Interviewer: The target is a bacterial MutT/nudix family protein, with this sequence: MTQPKIGVGVLIVREGRLLLGRRRGSHGADSWSAPGGHLEFGETPEACARREVLEETGLVVGKLAKVAFTNDFFIAEKKHYVTLFMLTEDVRGTPQRCEPDKCAGWEWFSADELPQPLFAPLETLLQEGGLLPLLTGR

The starting minibinder is: ETEEEILEFYLQLLLKMINKEEQEELKKEFKAAKTNEEKVDLIVKWVPIVPERKKARNRRRRFR

Predicted starting complex, target first:
């Protein structure tokens, strides 16, 4: 691996709950992650966020805030990601499992019931103190 | 960015994922929609048609 990749993770909050899906078929399989994907050349983080959420869940998101980034090494897979986290509470639709070979389903979780294990970038965000305040509004 | 700009983004995104006949239909429906909420409903309605074809072409770009 010659350079880190840029990921975008989208923290979708509805009624105080975070949308997470269990990963399948790639690095971090069986861990729980927010919807997201690779930032493409020429794409803004907002455009990437909207595209990836639509493609993976069928949800339409409104206003997005840039809230954090993490730096993660996937040593076994020899991958390195800087992940930009976007936040929204403005979401329309019902989440669909649009990519069943990549995701086992979408569920809403409260801050005190987050599933285990979390996908590494999301776990990093939690450990650095950047996740729970976003879910509790404090 | 305004809600109108966000909705326009989604319209353009969907248009890139569908054929010309579908593009004409979506544009007509979007123009006829009278409120931003109606436009959101249209975008959500069209998503099941689009994601299966787009996913097949873009699988390798997933960060997940």
């Amino acid at each position: 691996m010659t350079q880190p990749k840029i990921g975008v993770g989208v923290l979708i909050v509805r009624e105080g709950r975070l949308l997470l899906g269990r990963r399948r078929g790639s690095h971090g399989a069986d861990s729980w992650s927010a919807p997201g994907g690779h930032l493409e050349f020429g794409e803004t983080p907002e455009a990437c966020a909207r595209r990836e959420v639509l493609e993976e869940t069928g949800l339409v998101v409104g206003k997005l805030a840039k809230v954090a980034f993490t730096n993660d090494f996937f040593i076994a897979e020899k991958k390195h990601y800087v992940t930009l986290f976007m936040l929204t509470e403005d979401v329309r639709g019902t989440p669909q499992r649009c990519e069943p070979d990549k995701c086992a389903g979408w569920e809403w979780f409260s801050a005190d019931e987050l599933p285990q294990p979390l996908f590494a970038p999301l776990e990093t965000l939690l450990q650095e103190g950047g996740l729970l305040p976003l879910l509790t509004g404090r | 960015e305004t809600e109108e700009e966000i909705l326009e983004f989604y319209l353009q995104l969907l248009l890139k994922m569908i054929n010309k006949e579908e593009q004409e239909e979506l544009k007509k429906e979007f123009k006829a929609a009278k409120t931003n909420e109606e436009k959101v409903d249209l975008i959500v309605k069209w998503v099941p048609i689009v994601p299966e074809r787009k996913k097949a072409r873009n699988r390798r770009r997933r960060f997940r």

Designer: The structures and effects discussed here are a model's predictions, plausible but unconfirmed by measurement.

Interviewer: Is predicted binding worse or better with V40L/K55R/F63R?

Designer: Neither; it is about unchanged. The binder shifts, but its Leu40 rests against the target's Arg92 as valine did, and positions 55 and 63 make no lasting contact before or after. The starting design remains the template, the best so far, on which the next is built.

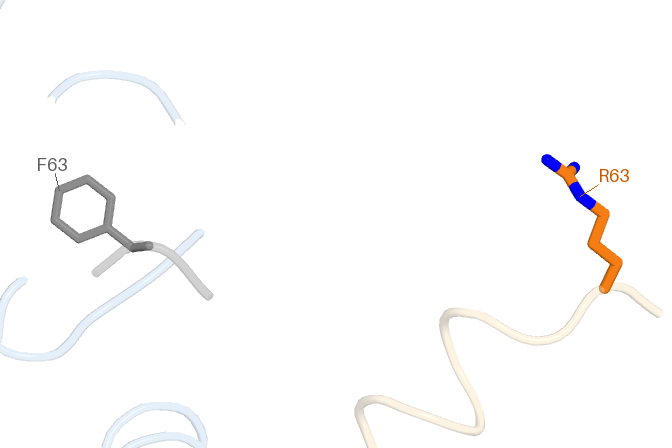
F63R, with the old binder overlaid on the new, the old side chain gray and the new orange; target residues, otherwise blue, are too distant to appear. In every panel, a dashed line is a polar contact in that particular model; only those that persist from model to model count as bonds in the text.

Interviewer: Briefly: E3D/K55R/F63R and binding?

Designer: No appreciable effect is predicted. None of these side chains, old or new, steadily touches the target, so the template stays.

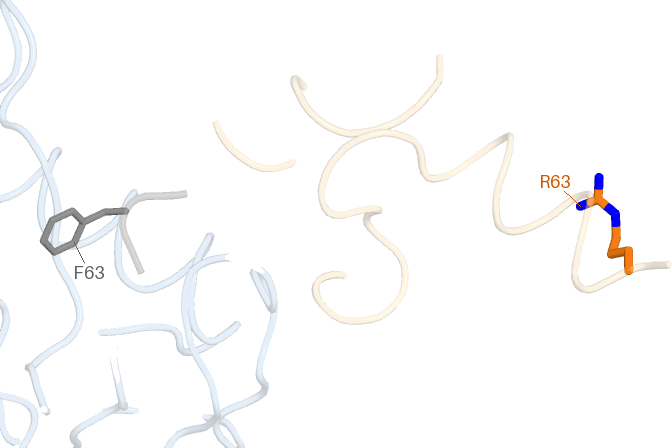
F63R, with the old binder overlaid and no target residue near enough to draw.

Interviewer: How does L14Y/V40F/F63Y alter the interaction?

Designer: The predicted interaction is greatly enhanced, and this becomes the template. The binder repositions, and its Tyr14 lies against the target's Leu54, which leucine only grazed. Phe40 keeps the contact with target Arg92, while position 63 still has no steady partner. The larger rings at 14 and 40 may cover the surface better, though no substitution can take sole credit.

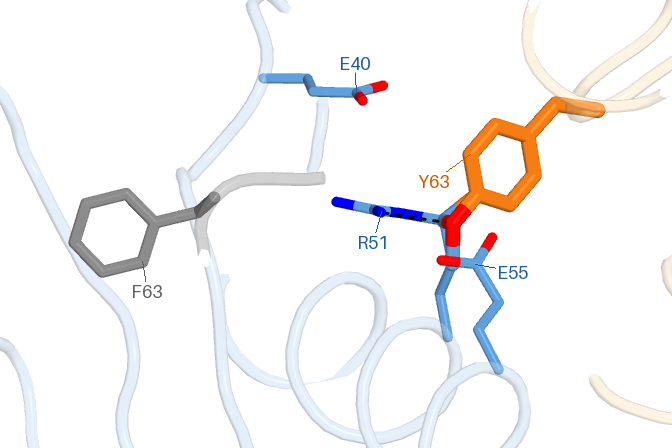
F63Y, with the old binder overlaid, and target Glu40, Arg51 and Glu55.

Interviewer: Does F40I/R60K/Y63F damage binding?

Designer: It does; predicted binding suffers. The binder's Ile40 still meets target Arg92, and positions 60 and 63 remain unengaged. Branching near the backbone may suit position 40 poorly, but the contacts alone don't explain the loss.

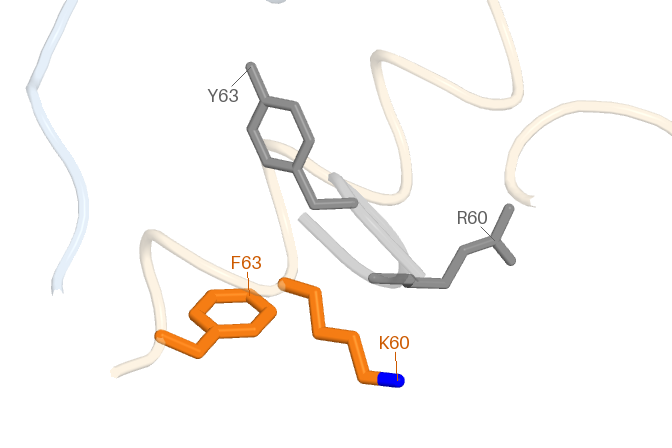
Y63F and R60K, with the old binder overlaid and no target residue within drawing range.

Interviewer: Is binding worse or better with E37R/I49M/N58M?

Designer: Worse, by prediction. Reversing the charge at binder position 37 removes its salt bridge to target Arg92. The binder shifts, its Met58 newly meets target Arg51 and Glu55, and its Arg59 pairs with target Asp101; position 49 stays uninvolved. Added contacts evidently don't guarantee a better design.

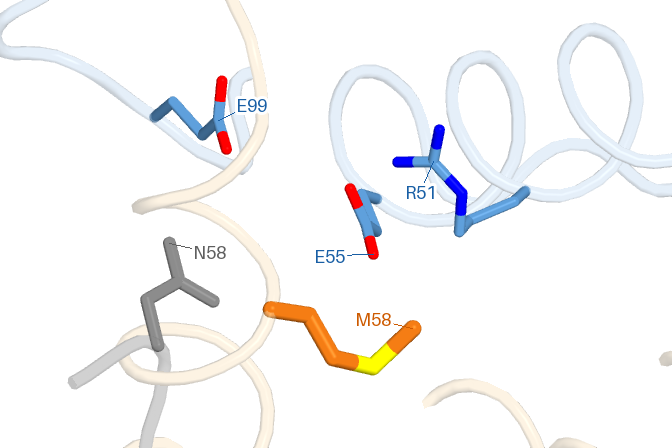
N58M with target Arg51, Glu55 and Glu99.

Interviewer: Briefly: I6F/F9W/K54V and binding?

Designer: It is predicted to impair it. In the binder's first helix, Phe6 retains target Arg50 and Gly62, and Trp9 adds target Arg51 to Ala47 and Arg50. Binder Val54 gains target Glu55. However, the binder moves, bringing its Glu3 near the target's Asp90, and repulsion between these acids may contribute.

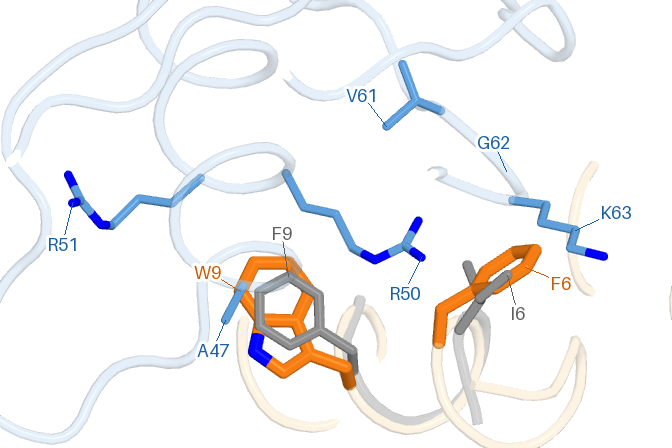
I6F and F9W with target Ala47, Arg50, Arg51 and Gly62.

Interviewer: State how Y10R/F40Q/V47S alters the interaction.

Designer: The predicted interaction is greatly diminished. The binder can no longer be placed reliably, so its new contacts are unknown. In the template, Tyr10 lies against target Arg50 and Val60 and hydrogen-bonds to the Val61 backbone, while Phe40 and Val47 cover target Arg92 and Leu54. Making all three more polar probably removes much of the hydrophobic binding face.

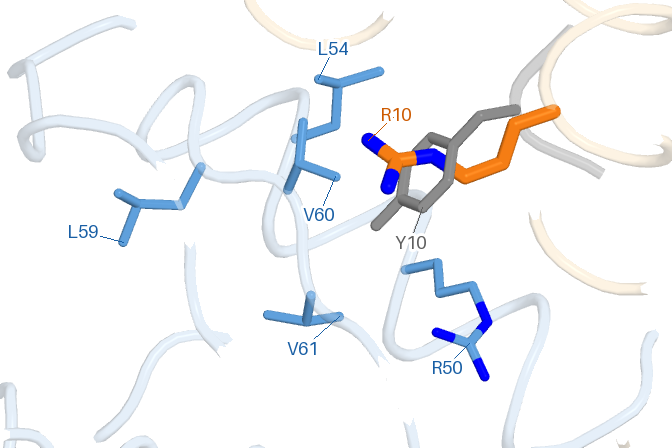
Y10R, overlaid on the template's placement, with target Arg50, Leu54, Val60 and Val61.

Interviewer: Assess whether E37A/F40V/Y63T damages binding.

Designer: It does; modelled binding suffers badly. Binder Ala37 cannot keep the salt bridge to target Arg92, though Val40 still touches that arginine and position 63 remains free. As the binder shifts, its Leu13 gains target Arg51 and its Val44 leaves target Val60. Shrinking two of the arginine's partners together may loosen the third helix's hold.

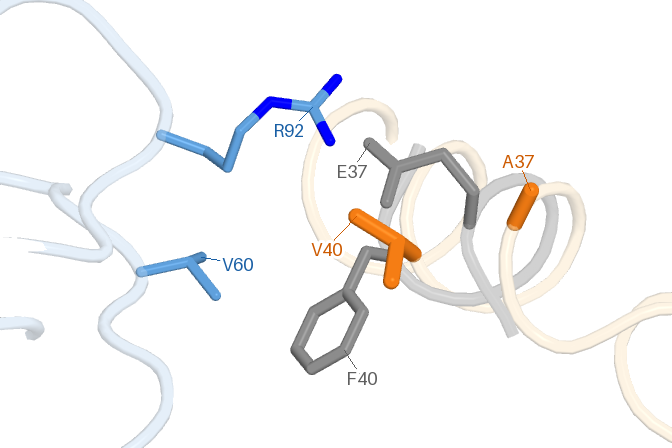
F40V and E37A with target Val60 and Arg92.

Interviewer: Is binding worse or better with V47I/K54F/R62W?

Designer: Far worse, in the model. Binder position 47 trades target Leu54 for Gly58 and Val60. Among previously unengaged positions, Phe54 reaches target Leu54 and Glu55, and Trp62 reaches target Lys102. The added bulk may push the binder into a poorer fit, since its placement changes.

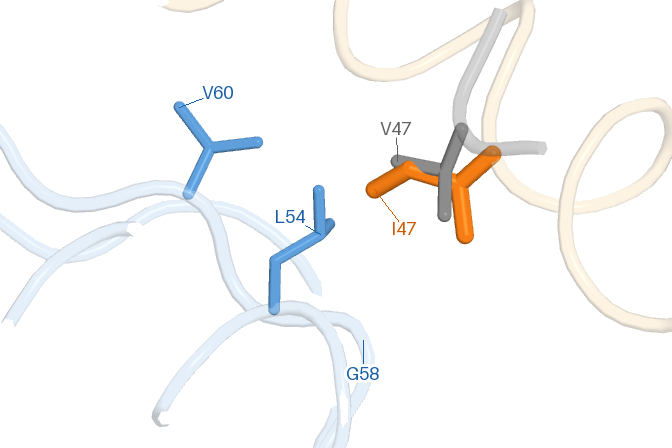
V47I with target Leu54, Gly58 and Val60.

Interviewer: Briefly: F9D/K27L/P51L and binding?

Designer: It improves predicted binding, and this becomes the template. Where the binder's Phe9 lay against target Ala47 and Arg50, Asp9 forms a salt bridge with Arg50. Leu51 reaches target Leu54, unlike proline, and position 27 stays outside the interface. Binder Leu13 gains target Arg51, and binder Glu1 hydrogen-bonds to the target's Leu64 backbone, although it also nears the like-charged Glu46. Charge pairing and extra hydrophobic cover could both help.

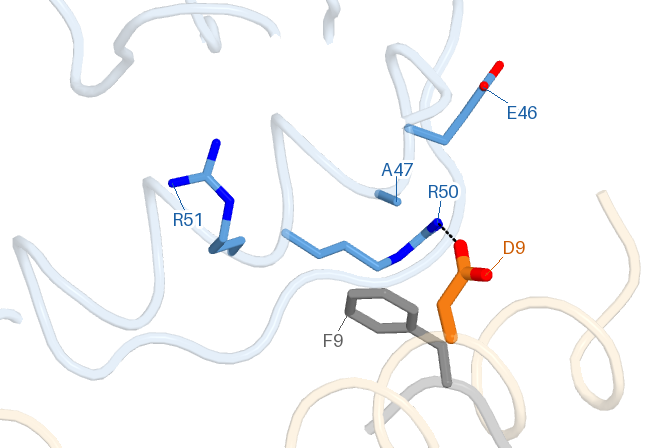
F9D with target Glu46, Ala47, Arg50 and Arg51.

Interviewer: How does Y10N/V44E/K54T alter the interaction?

Designer: The computed interaction is diminished. Binder Asn10 keeps the hydrogen bond to target Val61 but loses the ring's contacts with Arg50 and Val60. Binder Glu44 gains a salt bridge to target Arg92 while also leaving Val60, and Thr54 still touches target Glu55. Polar bonds seem a poor exchange for covering that valine.

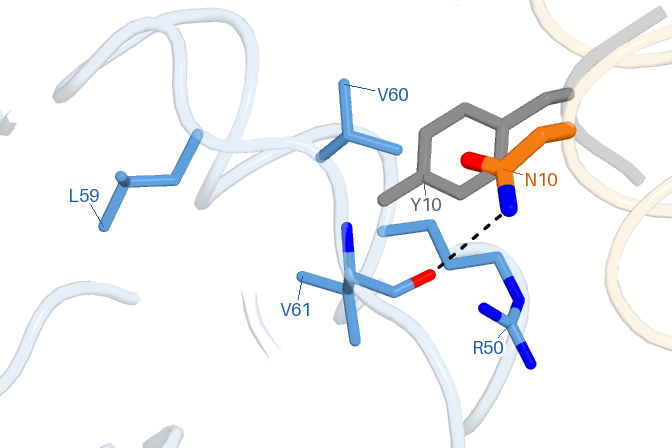
Y10N with target Arg50, Leu59, Val60 and Val61.

Interviewer: Does E1L/Y14I/E37R damage binding?

Designer: It does; expected binding suffers severely. The binder's Leu1 merely brushes target Arg50, losing glutamate's salt bridge and hydrogen bond. Ile14 loses target Leu54, and Arg37 loses target Arg92. The binder also shifts, separating its Asp9 from target Arg50 and its Leu51 from target Leu54, so the damage appears to spread beyond the substitutions.

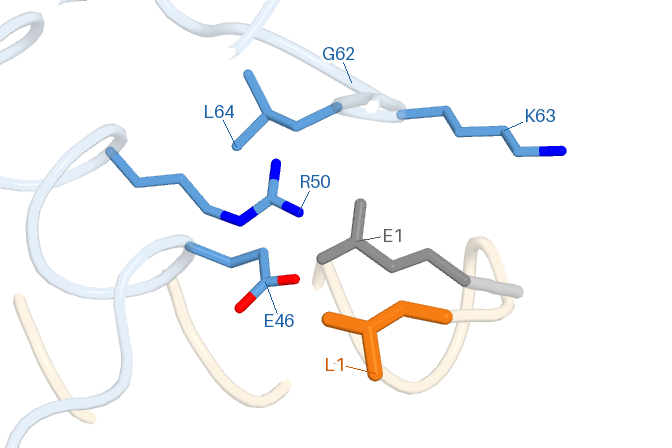
E1L with target Glu46, Arg50 and Leu64.

Interviewer: Is binding worse or better with T2I/L42V/K45E?

Designer: Neither; the prediction hardly changes, and the template stays. Binder Ile2 now skims target Gly62, Asp90 and Arg92, while positions 42 and 45 remain out of contact. Binder Glu1 loses its salt bridge to target Arg50 but also escapes Glu46, changes that may offset each other.

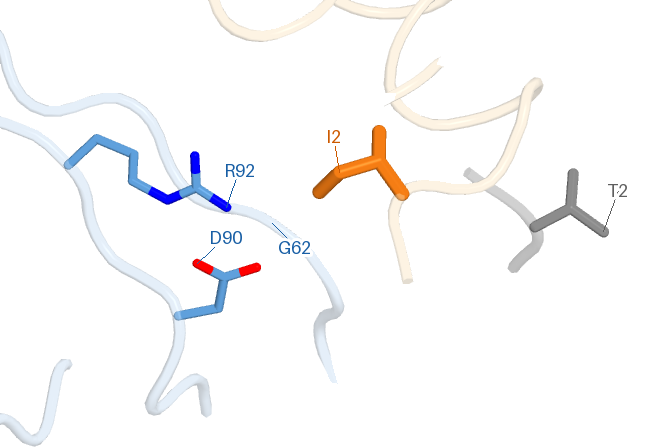
T2I, with the old binder overlaid, and target Gly62, Asp90 and Arg92.

Interviewer: Briefly: K28R/F30Y/K54R and binding?

Designer: No real effect is expected, so these aren't kept. Binder positions 28 and 30, in the second helix, have no steady partner either way. Arg54 keeps lysine's contact with target Glu55 and adds salt bridges to it and Glu99. Surface salt bridges often gain little over contact with water, which may apply here.

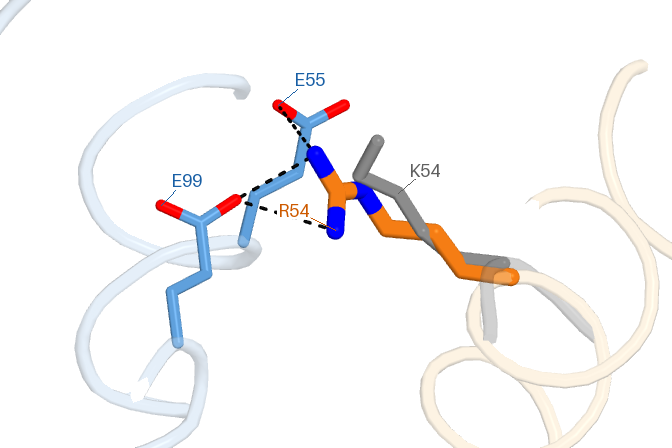
K54R with target Glu55 and Glu99.

Interviewer: State how I6T/D9R/V47K alters the interaction.

Designer: The modelled interaction is sharply diminished. Binder Arg9 puts a positive charge beside target Arg50, probably turning attraction into repulsion. Thr6 keeps target Gly62 but loses Arg50 and Lys63. Lys47 retains target Leu54 and Gly58 and hydrogen-bonds to Gln96, yet brings charge to a nonpolar patch.

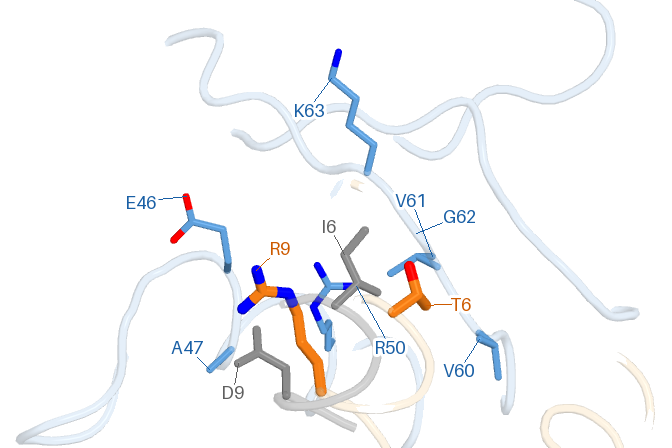
I6T and D9R with target Arg50, Gly62 and Lys63.

Interviewer: Assess whether E1M/Y10F/L13Q damages binding.

Designer: It does; predicted binding suffers. Binder Phe10 keeps the ring contacts but lacks the hydroxyl to bond with the target's Val61 backbone. Met1 gives up glutamate's polar bonds, and Gln13 only grazes target Leu54, where leucine covered it and Arg51. The bridge from binder Asp9 to target Arg50 also goes. Any of these losses could matter.

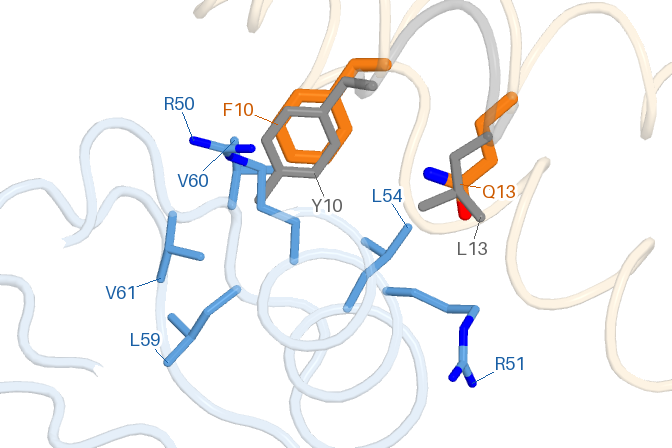
Y10F and L13Q with target Arg50, Arg51, Leu54, Val60 and Val61.

Interviewer: Is binding worse or better with Y10W/F40L/K54Y?

Designer: Neither; computed binding is about level, and the template stays. Binder Trp10 preserves the hydrogen bond to target Val61 and extends its ring contacts to that residue and Leu54. Leu40 still meets target Arg92, and Tyr54 adds a hydrogen bond to target Glu99. Possibly balancing this, binder Leu13 loses target Leu54 and binder Glu37 loses its salt bridge.

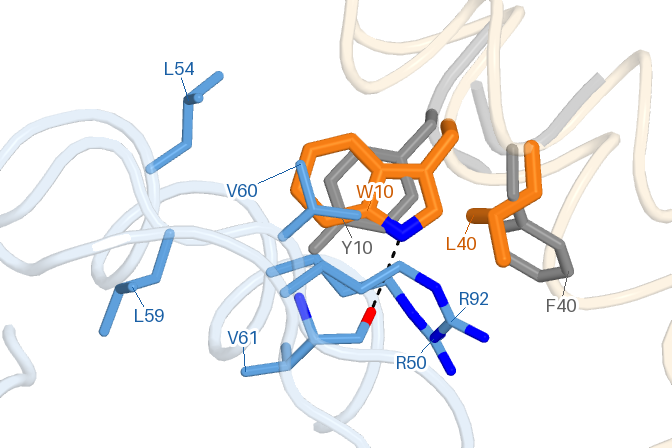
Y10W and F40L with target Arg50, Leu54, Val60, Val61 and Arg92.

Interviewer: Briefly: E37S/F40M/L51V and binding?

Designer: Essentially no predicted effect, so the template holds. Binder Ser37 drops the salt bridge to target Arg92, while Met40 stays against that arginine. Val51 moves from target Leu54 to Cys98, and binder Lys54 gains a bridge to target Glu55. The bridge from position 37 therefore looks dispensable in this setting.

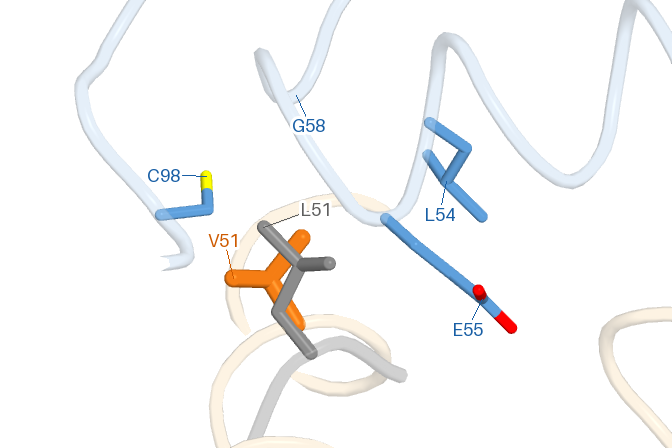
L51V with target Leu54, Glu55, Gly58 and Cys98.

Interviewer: How does E1Y/I6Q/V47T alter the interaction?

Designer: The predicted interaction is greatly diminished. Binder Tyr1 touches target Glu46 but loses the bonds to Arg50 and Leu64. Gln6 keeps target Arg50 and Gly62 but not Lys63, and Thr47 keeps target Leu54 and Gly58. Polar groups at 6 and 47 may be costly to bury even where contacts persist.

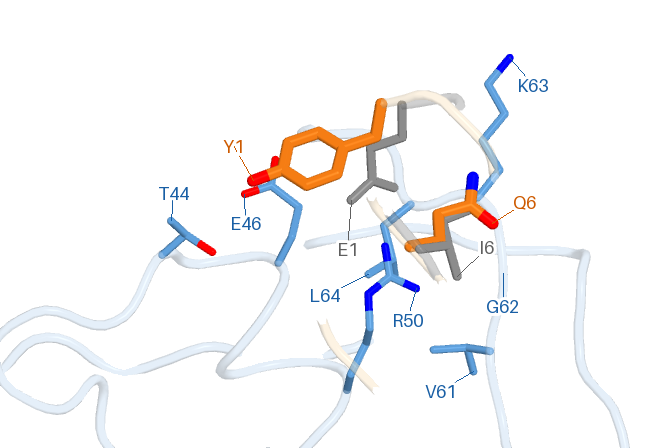
E1Y and I6Q with target Glu46, Arg50, Gly62, Lys63 and Leu64.

Interviewer: Which design is best overall?

Designer: The one combining L14Y/V40F/F63Y with F9D/K27L/P51L. Its interface is confidently modelled, and it is predicted to bind far better than the start. Its sequence is: ETEEEILEDYLQLYLKMINKEEQEELLKEFKAAKTNEEKFDLIVKWVPIVLERKKARNRRRRYR

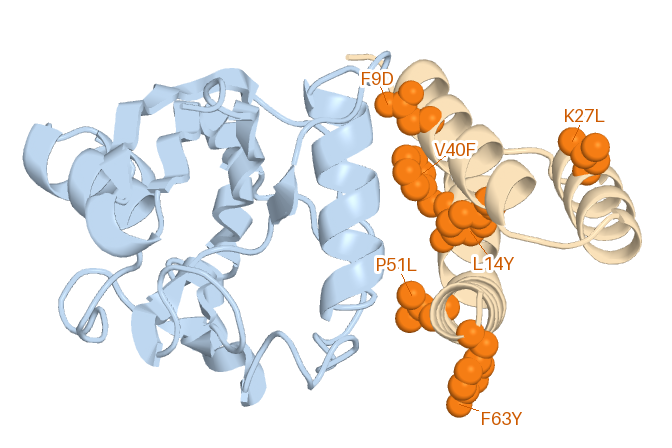
The final complex, with the target pale blue, the binder pale orange and side chains that differ from the start as orange spheres.

Interviewer: What does this target want from a binder?

Designer: The predictions favor hydrophobic cover over the target's Leu54 and Val60, supplied by binder Tyr10, Leu13 and Tyr14 in the first helix and Ile43, Val44, Val47 and Leu51 in the third. Position 10 seems to need a ring that also donates a hydrogen bond, either tyrosine or tryptophan. Around target Arg50, they favor the binder's nonpolar Ile6 with acids at 1 and 9. Against target Arg92, they favor phenylalanine at 40, with leucine or methionine tolerated; the neighbouring binder Glu37 can sometimes be spared.

Because substitutions come in groups, these preferences are inferences. The predictions argue against arginine at binder position 9 or 37, facing the target's arginines, and against polar replacements in the hydrophobic face. Extra contacts from binder position 54 bring no evident gain. They also favor leaving the binder's Val47 alone, since every design that replaces it, even with isoleucine or threonine, fares far worse.